The target is a bacterial DUF433 domain-containing protein.

Target sequence: MTLHERIVRDPVICGGQPTFRGTRVLLRTVLGYLAHGERTETLLSDFPTLTEDDVRAAIAFAAASAAEDLPAPPPAPKDLKVA

Starting binder: MSLMERIEERIREKFREERPKTAQEAKDIMIEAAEEVIEELEEYYNPYELDFARDFVEYLKQPKNPKHAGIILRGHNPGGAEIAAIVDSLN

Predicted starting complex, target first:
């Protein structure tokens, strides 16, 4: 599973907001921890359903968003068809 | 009004009344406010909104560092930034 496949939008989980696949943990919360200078170990202790690859996926997502000159995550999949 | 917005209103009311002096007190008040509002309003909101609010309570209870409550609120509801800033300012 590639890093970008770890971040999903499921309409019945957190209102379709970006979460980590198989969890109810919001991408935005993880990015918030990182922005406050928290270590990965603290993040994984606070959210034990996550793995190091999920944290790397969060960073990769943010890097991809920065490349598109957009600070926010991409729109919900139901409004956009991605092949 | 969303259930999380109701919870934010209750947190603001309790902060004005109880005036928390530490991040731990603020976190405890946030949990109390959320649990009260969910119990009071559970018949009026759909299961997905209820689950979202219950996630908030669960995530507030996970961290050992009470100052993380502000980060969790910002992530869970961006409209809570003012409340989160208060928590950030406490010891």
């Amino acid at each position: 599973m590639t890093l970008h496949e770890r971040i999903v939008r499921d309409p019945v989980i957190c209102g379709g907001q970006p979460t980590f696949r198989g969890t109810r943990v919001l991408l935005r919360t993880v990015l918030g921890y990182l922005a406050h200078g928290e270590r990965t170990e603290t993040l994984l202790s606070d959210f034990p359903t996550l793995t190091e690859d999920d944290v790397r996926a969060a960073i990769a997502f943010a890097a991809a968003s920065a490349a598109e000159d957009l600070p926010a995550p991409p729109p919900a999949p139901k409004d956009l068809k991605v092949a | 009004m969303s259930l999380m917005e109701r919870i934010e209103e209750r947190i603001r009311e309790k902060f004005r009344e109880e005036r928390p002096k530490t991040a731990q007190e603020a976190k405890d008040i946030m949990i109390e406010a959320a649990e009260e509002v969910i119990e009071e309003l559970e018949e009026y909101y759909n299961p997905y909104e209820l689950d979202f609010a219950r996630d908030f309570v669960e995530y507030l209870k996970q961290p050992k560092n009470p100052k993380h409550a502000g980060i969790i609120l910002r992530g869970h509801n961006p409209g809570g930034a003012e409340i989160a800033a208060i928590v950030d300012s406490l010891n």

All structures and binding effects described here come from computation rather than measurement.

Mutating the binder's aspartate 55 to glutamate makes computed binding go down. From this spot in helix 3, either acid rests against the target's Arg24 and forms a salt bridge with it. The contacts don't explain the loss, though the extra methylene may fit less comfortably. The starting binder remains the parent sequence.

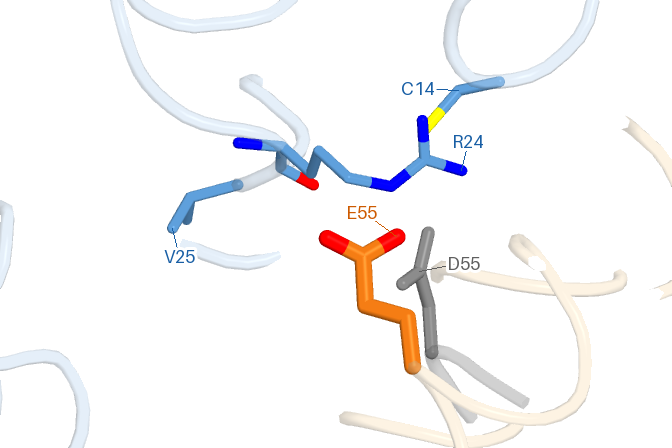
Aspartate 55 to glutamate near target Arg24, with the old side chain gray, the new one orange and target residues blue. Only one of the repeated predictions is pictured each time, with dashes for its possible hydrogen bonds; the text goes by what most predictions agree on, which may be fewer bonds.

Changing proline 78 to alanine gives a large predicted loss. The proline sits in a binder loop and lies against the target's Arg28, while the alanine design has no reliable bound structure. Proline's ring restricts the backbone, so it may be shaping the loop as well as supplying contact surface.

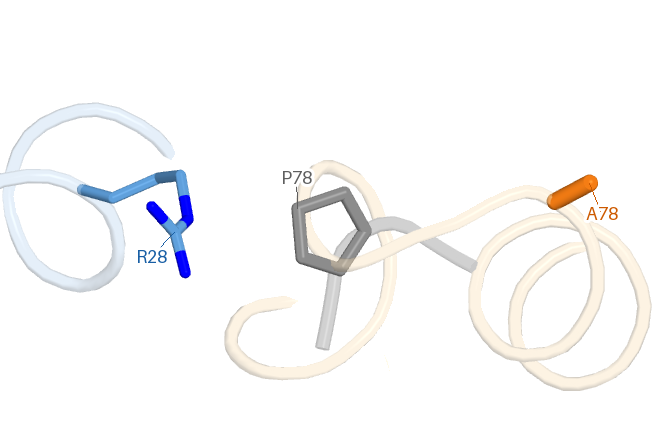
Proline 78 to alanine, overlaid on the parent's pose beside target Arg28.

With tyrosine 48 to aspartate, in helix 3, the design ranks far better. The tyrosine leans on the target's Val12, which the aspartate only grazes. Reduced contact doesn't explain such a gain, although an acid near the start of a helix can stabilize it. This design becomes the parent sequence.

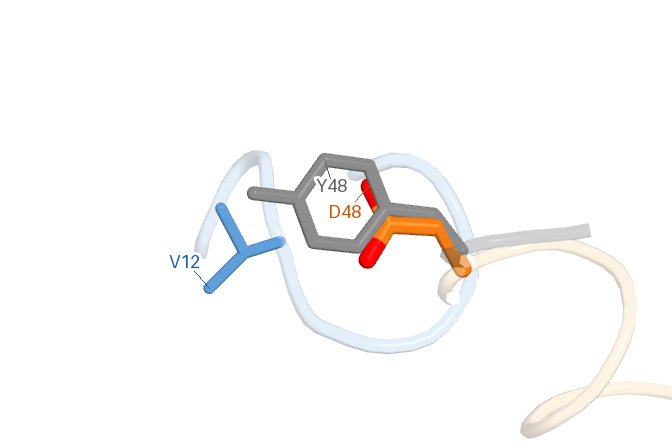
Tyrosine 48 to aspartate beside target Val12.

Tyrosine 59 to isoleucine is expected to hurt badly. The ring reaches from helix 3 to both Val25 and Phe47 of the target, whereas isoleucine keeps only Phe47. Hydrophobicity alone seems insufficient here, perhaps because a shorter, branched side chain cannot span the same surface.

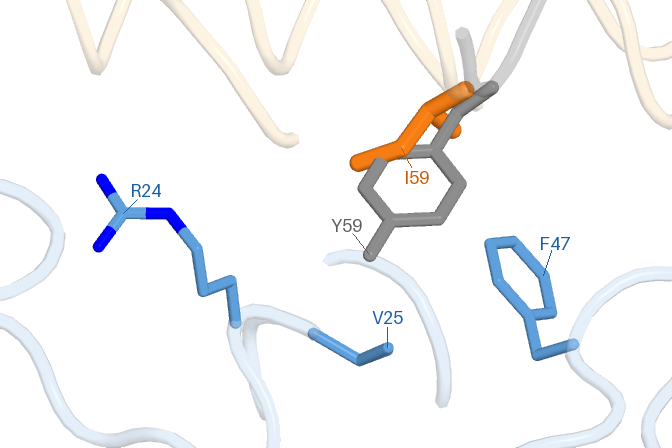
Tyrosine 59 to isoleucine among target Arg24, Val25 and Phe47.

A design combining aspartate 55 to tryptophan, tyrosine 59 to alanine and histidine 68 to valine underperforms heavily in silico and cannot be placed on the target with confidence. In the parent sequence, Asp55 pairs with target Arg24, and Tyr59 covers target Val25 and Phe47. His68, in helix 4, sits against target Tyr33 and Glu38 and hydrogen-bonds to Glu38 and Asp46. Since all three change together, none can take the blame alone.

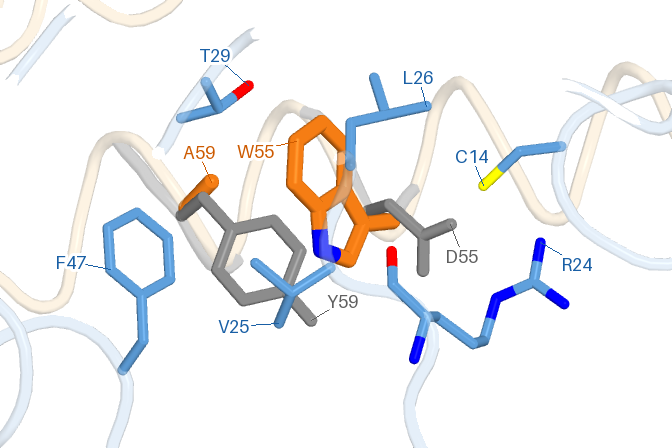
Aspartate 55 to tryptophan and tyrosine 59 to alanine, overlaid on the parent's pose near target Arg24, Val25 and Phe47.

On its own, histidine 68 to arginine ranks worse. Arginine still lies against the target's Tyr33 and Glu38, and it turns the hydrogen bonds to Glu38 and Asp46 into salt bridges. Those charges are complementary, but the cost of desolvating and ordering a long, flexible cation may outweigh the attraction.

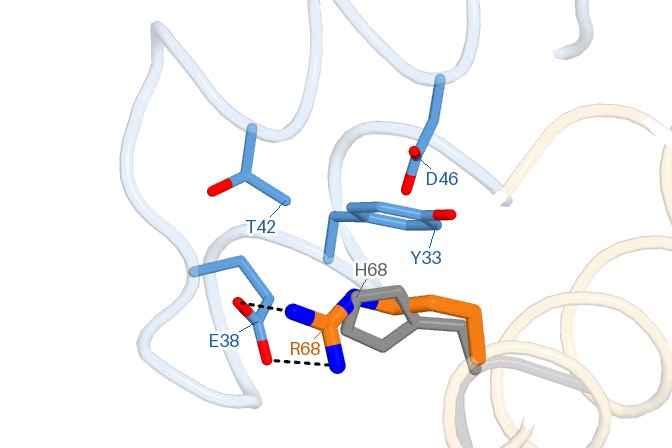
Histidine 68 to arginine among target Tyr33, Glu38 and Asp46.

Computed binding goes down sharply with phenylalanine 52 to tryptophan, in helix 3. Phenylalanine nestles against the target's Cys14 and Leu26. The larger indole keeps Cys14 but trades Leu26 for Gly15 and Gln17, which suggests it fits the hydrophobic patch poorly. A new hydrogen bond from binder His68 to target Tyr33 doesn't compensate.

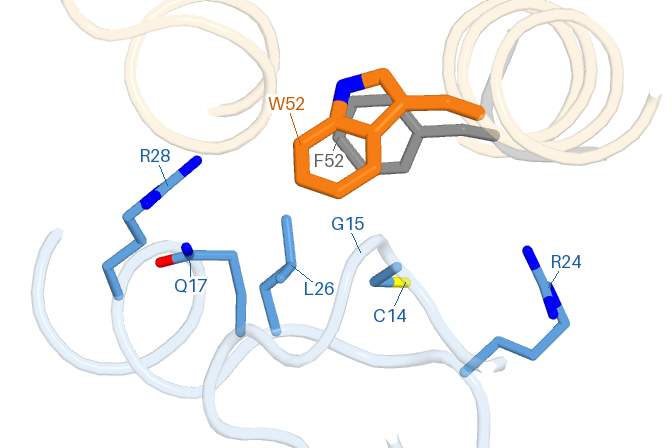
Phenylalanine 52 to tryptophan near target Cys14, Gly15, Gln17 and Leu26.

Leucine 60 to alanine brings a predicted gain. Neither residue makes lasting contact with the target from this helix 3 position. Elsewhere, binder Asp88 gains a hydrogen bond to target His36, and binder Tyr59 loses its contact with target Val25. The effect is probably indirect, perhaps through the binder's helices settling differently. Ala60 joins Asp48 in the parent sequence.

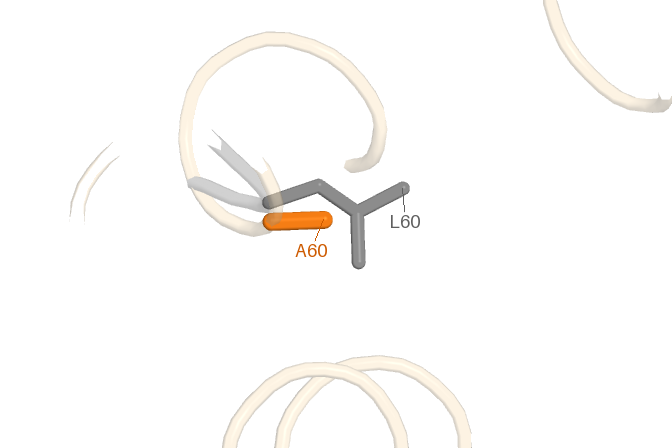
Leucine 60 to alanine, with no target residue close enough to draw.

Taking phenylalanine 52 to leucine gives a design that underperforms in silico. Where the ring sits firmly on target Cys14 and Leu26, leucine only brushes those two and Gln17. With both a larger and a smaller hydrophobe losing, this patch appears to suit phenylalanine's particular size and flat shape.

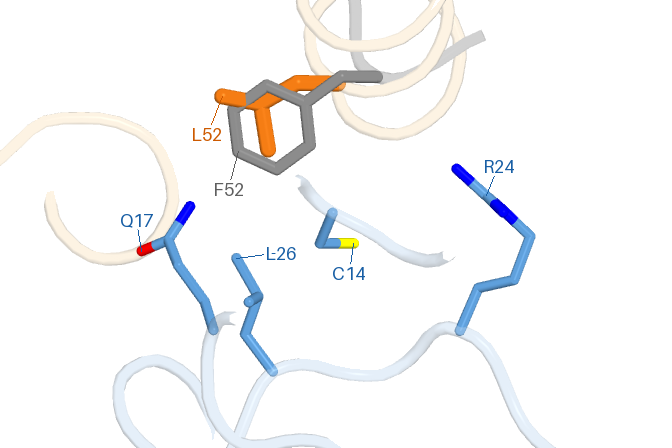
Phenylalanine 52 to leucine near target Cys14, Gln17 and Leu26.

Together, tyrosine 59 to arginine, glutamine 62 to glutamate and aspartate 88 to tyrosine rank far worse. Arg59 only skims target Arg24, Val25 and Phe47, giving up the ring's solid contact with Phe47. Glu62 loses glutamine's faint touch on target Asp46 and Pro48. In helix 5, Tyr88 rests on target His36 instead of hydrogen-bonding to it, and bonds to target Glu38. Binder His68 also gains a hydrogen bond to target Tyr33, while binder Asp55 stops packing against target Arg24. Losing Tyr59 is a plausible cause, given the isoleucine result, but this design doesn't isolate it.

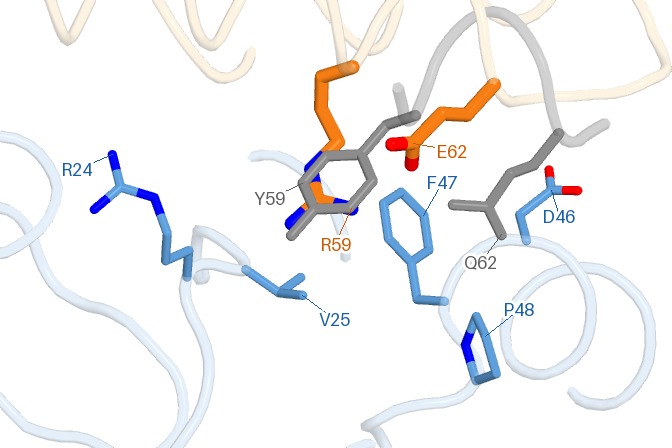
Tyrosine 59 to arginine and glutamine 62 to glutamate near target Arg24, Asp46, Phe47 and Pro48.

Trimming isoleucine 71 to alanine causes a large predicted loss. This helix 4 residue fits against Gly32, Tyr33 and His36 on a target helix, and without it the binding mode is uncertain. Glycine leaves a hollow on a helix surface, which isoleucine can probably fill and alanine cannot.

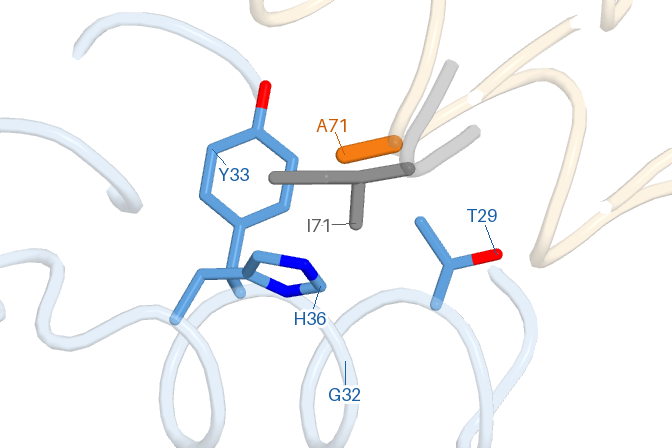
Isoleucine 71 to alanine facing target Gly32, Tyr33 and His36.

The combination of glutamate 8 to aspartate, alanine 81 to glycine and alanine 84 to glutamate outperforms the parent sequence in silico. Positions 8, in helix 1, and 81, in helix 5, have no persistent target contact before or after. Position 84, also in helix 5, goes from none to a hydrogen bond with target His36. That bond may contribute, though the mutations aren't separated here. All three are carried forward.

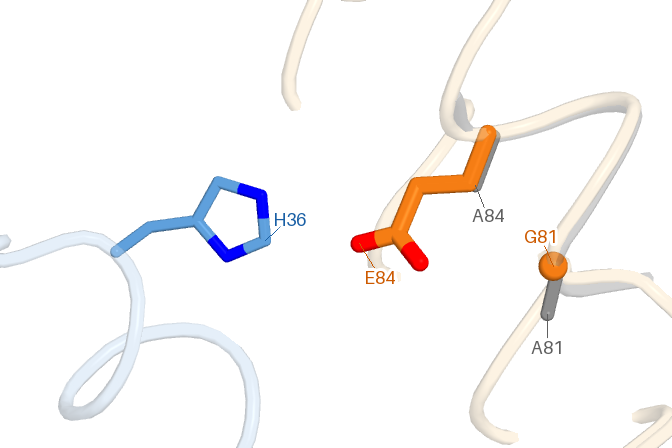
Alanine 84 to glutamate and alanine 81 to glycine near target His36.

Swapping proline 63 to phenylalanine is expected to hurt a great deal. The proline, in the loop between helices 3 and 4, rests on target Asp46, and the new design yields no dependable complex. Lost loop rigidity and crowding by the bulky ring are both possible reasons.

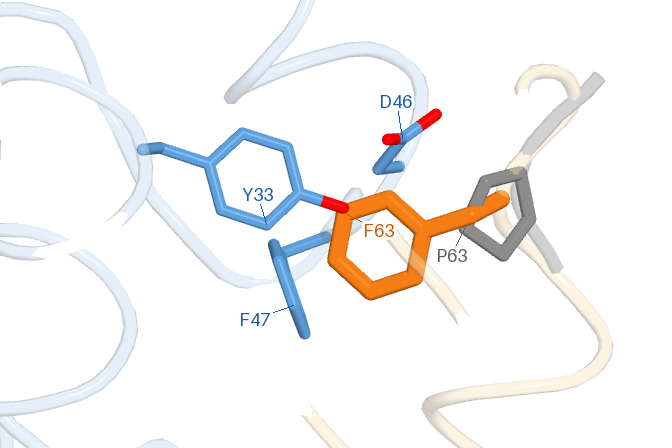
Proline 63 to phenylalanine, overlaid on the parent's pose near target Tyr33, Asp46 and Phe47.

After isoleucine 72 to alanine, computed binding goes down. Isoleucine reaches from helix 4 to the target's Phe47, while alanine holds no consistent contact. Binder His68 picks up a hydrogen bond to target Tyr33, but covering the hydrophobic Phe47 ring is apparently worth more.

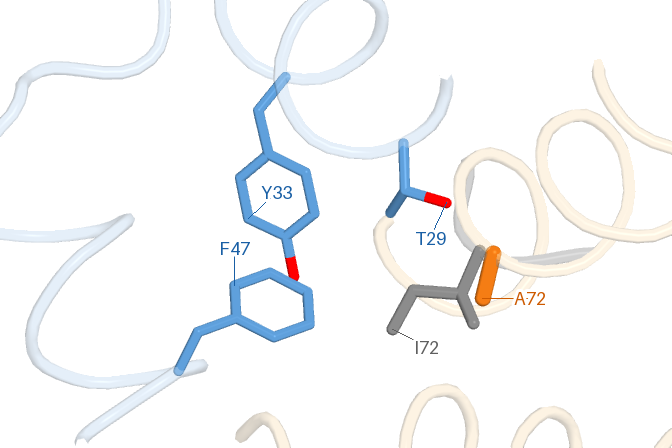
Isoleucine 72 to alanine near target Thr29, Tyr33 and Phe47.

The design with aspartate 55 to glutamine ranks far worse. Glutamine still lies along target Arg24, but a neutral amide cannot form the salt bridge, and binder Asp88 also loses its hydrogen bond to target His36. Charge likely matters, although the earlier glutamate result suggests that length does too.

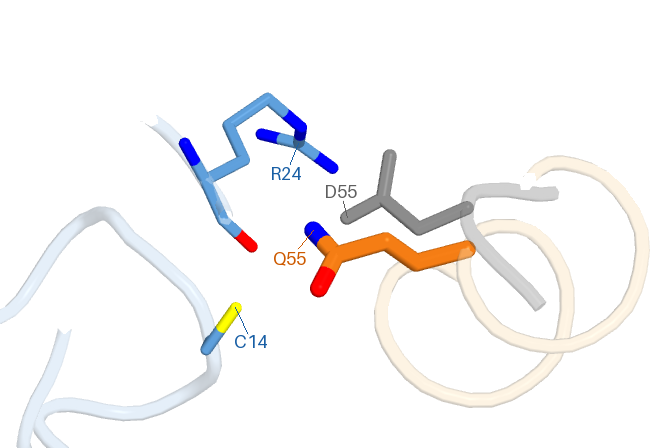
Aspartate 55 to glutamine beside target Cys14 and Arg24.

Proline 78 to glutamate underperforms by a wide margin in silico. It replaces the proline's packing against target Arg28 with a salt bridge to the same residue. Since alanine also loses heavily, the ring's shape or its restraint on the loop seems more valuable than an added charge pair.

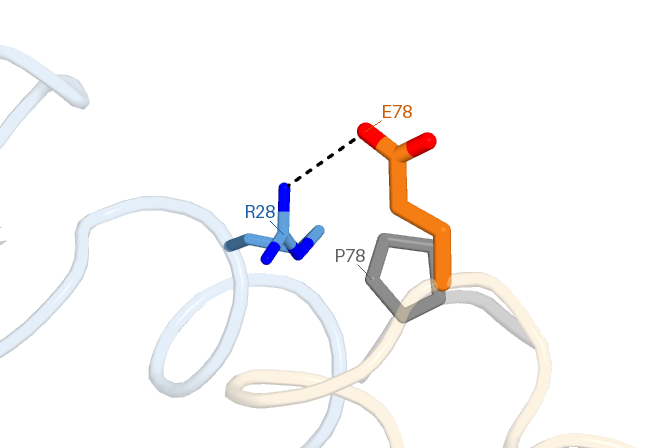
Proline 78 to glutamate beside target Arg28.

Mutating glutamate 84 to threonine produces a large predicted loss. Glutamate hydrogen-bonds to target His36, which the shorter threonine hardly reaches, and a beta-branched residue is also less favorable in a helix. This single mutation supports a role for Glu84 in the earlier three-mutation gain.

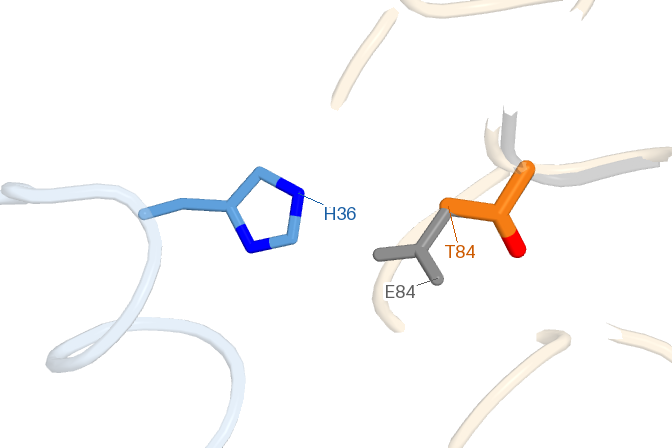
Glutamate 84 to threonine beside target His36.

Repeated on the current parent sequence, aspartate 55 to glutamate sends computed binding down steeply. Packing and the salt bridge with target Arg24 again survive, but this time binder Asp88 loses its hydrogen bond to target His36. The longer side chain may nudge the binder out of position. Aspartate is preferred in both backgrounds.

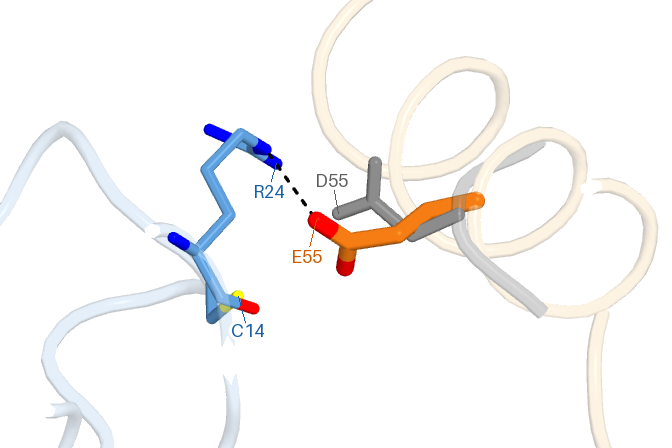
Aspartate 55 to glutamate beside target Cys14 and Arg24.

Changing proline 63 to asparagine ranks worse. The proline's close fit against target Asp46 gives way to glancing contacts with Asp46 and Tyr33. A small polar residue and a large aromatic one both lose here, which points to a preference for proline's compact, rigid ring.

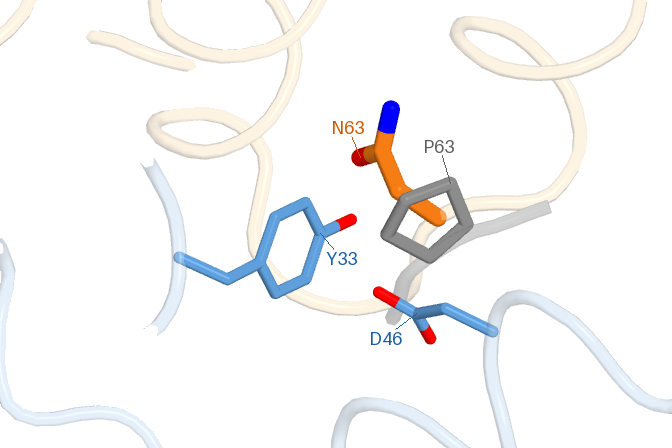
Proline 63 to asparagine near target Tyr33 and Asp46.

The best design overall carries glutamate 8 to aspartate, tyrosine 48 to aspartate, leucine 60 to alanine, alanine 81 to glycine and alanine 84 to glutamate. It ranks far better than the starting binder, and its interface is predicted with confidence.

Final binder: MSLMERIDERIREKFREERPKTAQEAKDIMIEAAEEVIEELEEYYNPDELDFARDFVEYAKQPKNPKHAGIILRGHNPGGGEIEAIVDSLN

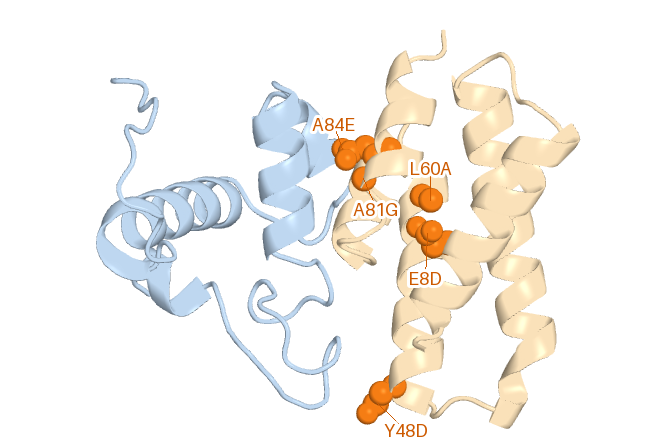
The final complex, with the target pale blue, the binder pale orange and side chains that differ from the start as orange spheres.

Against this target, the predictions favor closely fitted hydrophobic side chains on binder helices 3 and 4. That means Phe52 on target Cys14 and Leu26, Tyr59 on target Arg24 and Phe47, Ile71 over target Gly32, Tyr33 and His36, and Ile72 on target Phe47. They also favor loop prolines at 63 and 78, against target Asp46 and Arg28 respectively. Binder Gly75 makes a backbone hydrogen bond to target Arg28 and binder His76 contacts target Leu26, but neither is tested by mutation.

Among polar groups, the preference is for a short acid at 55 to pair with target Arg24, histidine at 68 for target Glu38 and Asp46, and glutamate at 84 to reach target His36 alongside binder Asp88. Aspartate at 48 and alanine at 60 are expected to help despite making little or no contact. The things to avoid are shrinking the hydrophobic anchors, enlarging Phe52, replacing either proline, and lengthening or neutralizing Asp55. Trading a well-fitted ring for a new salt bridge is also a predicted loss at both 68 and 78.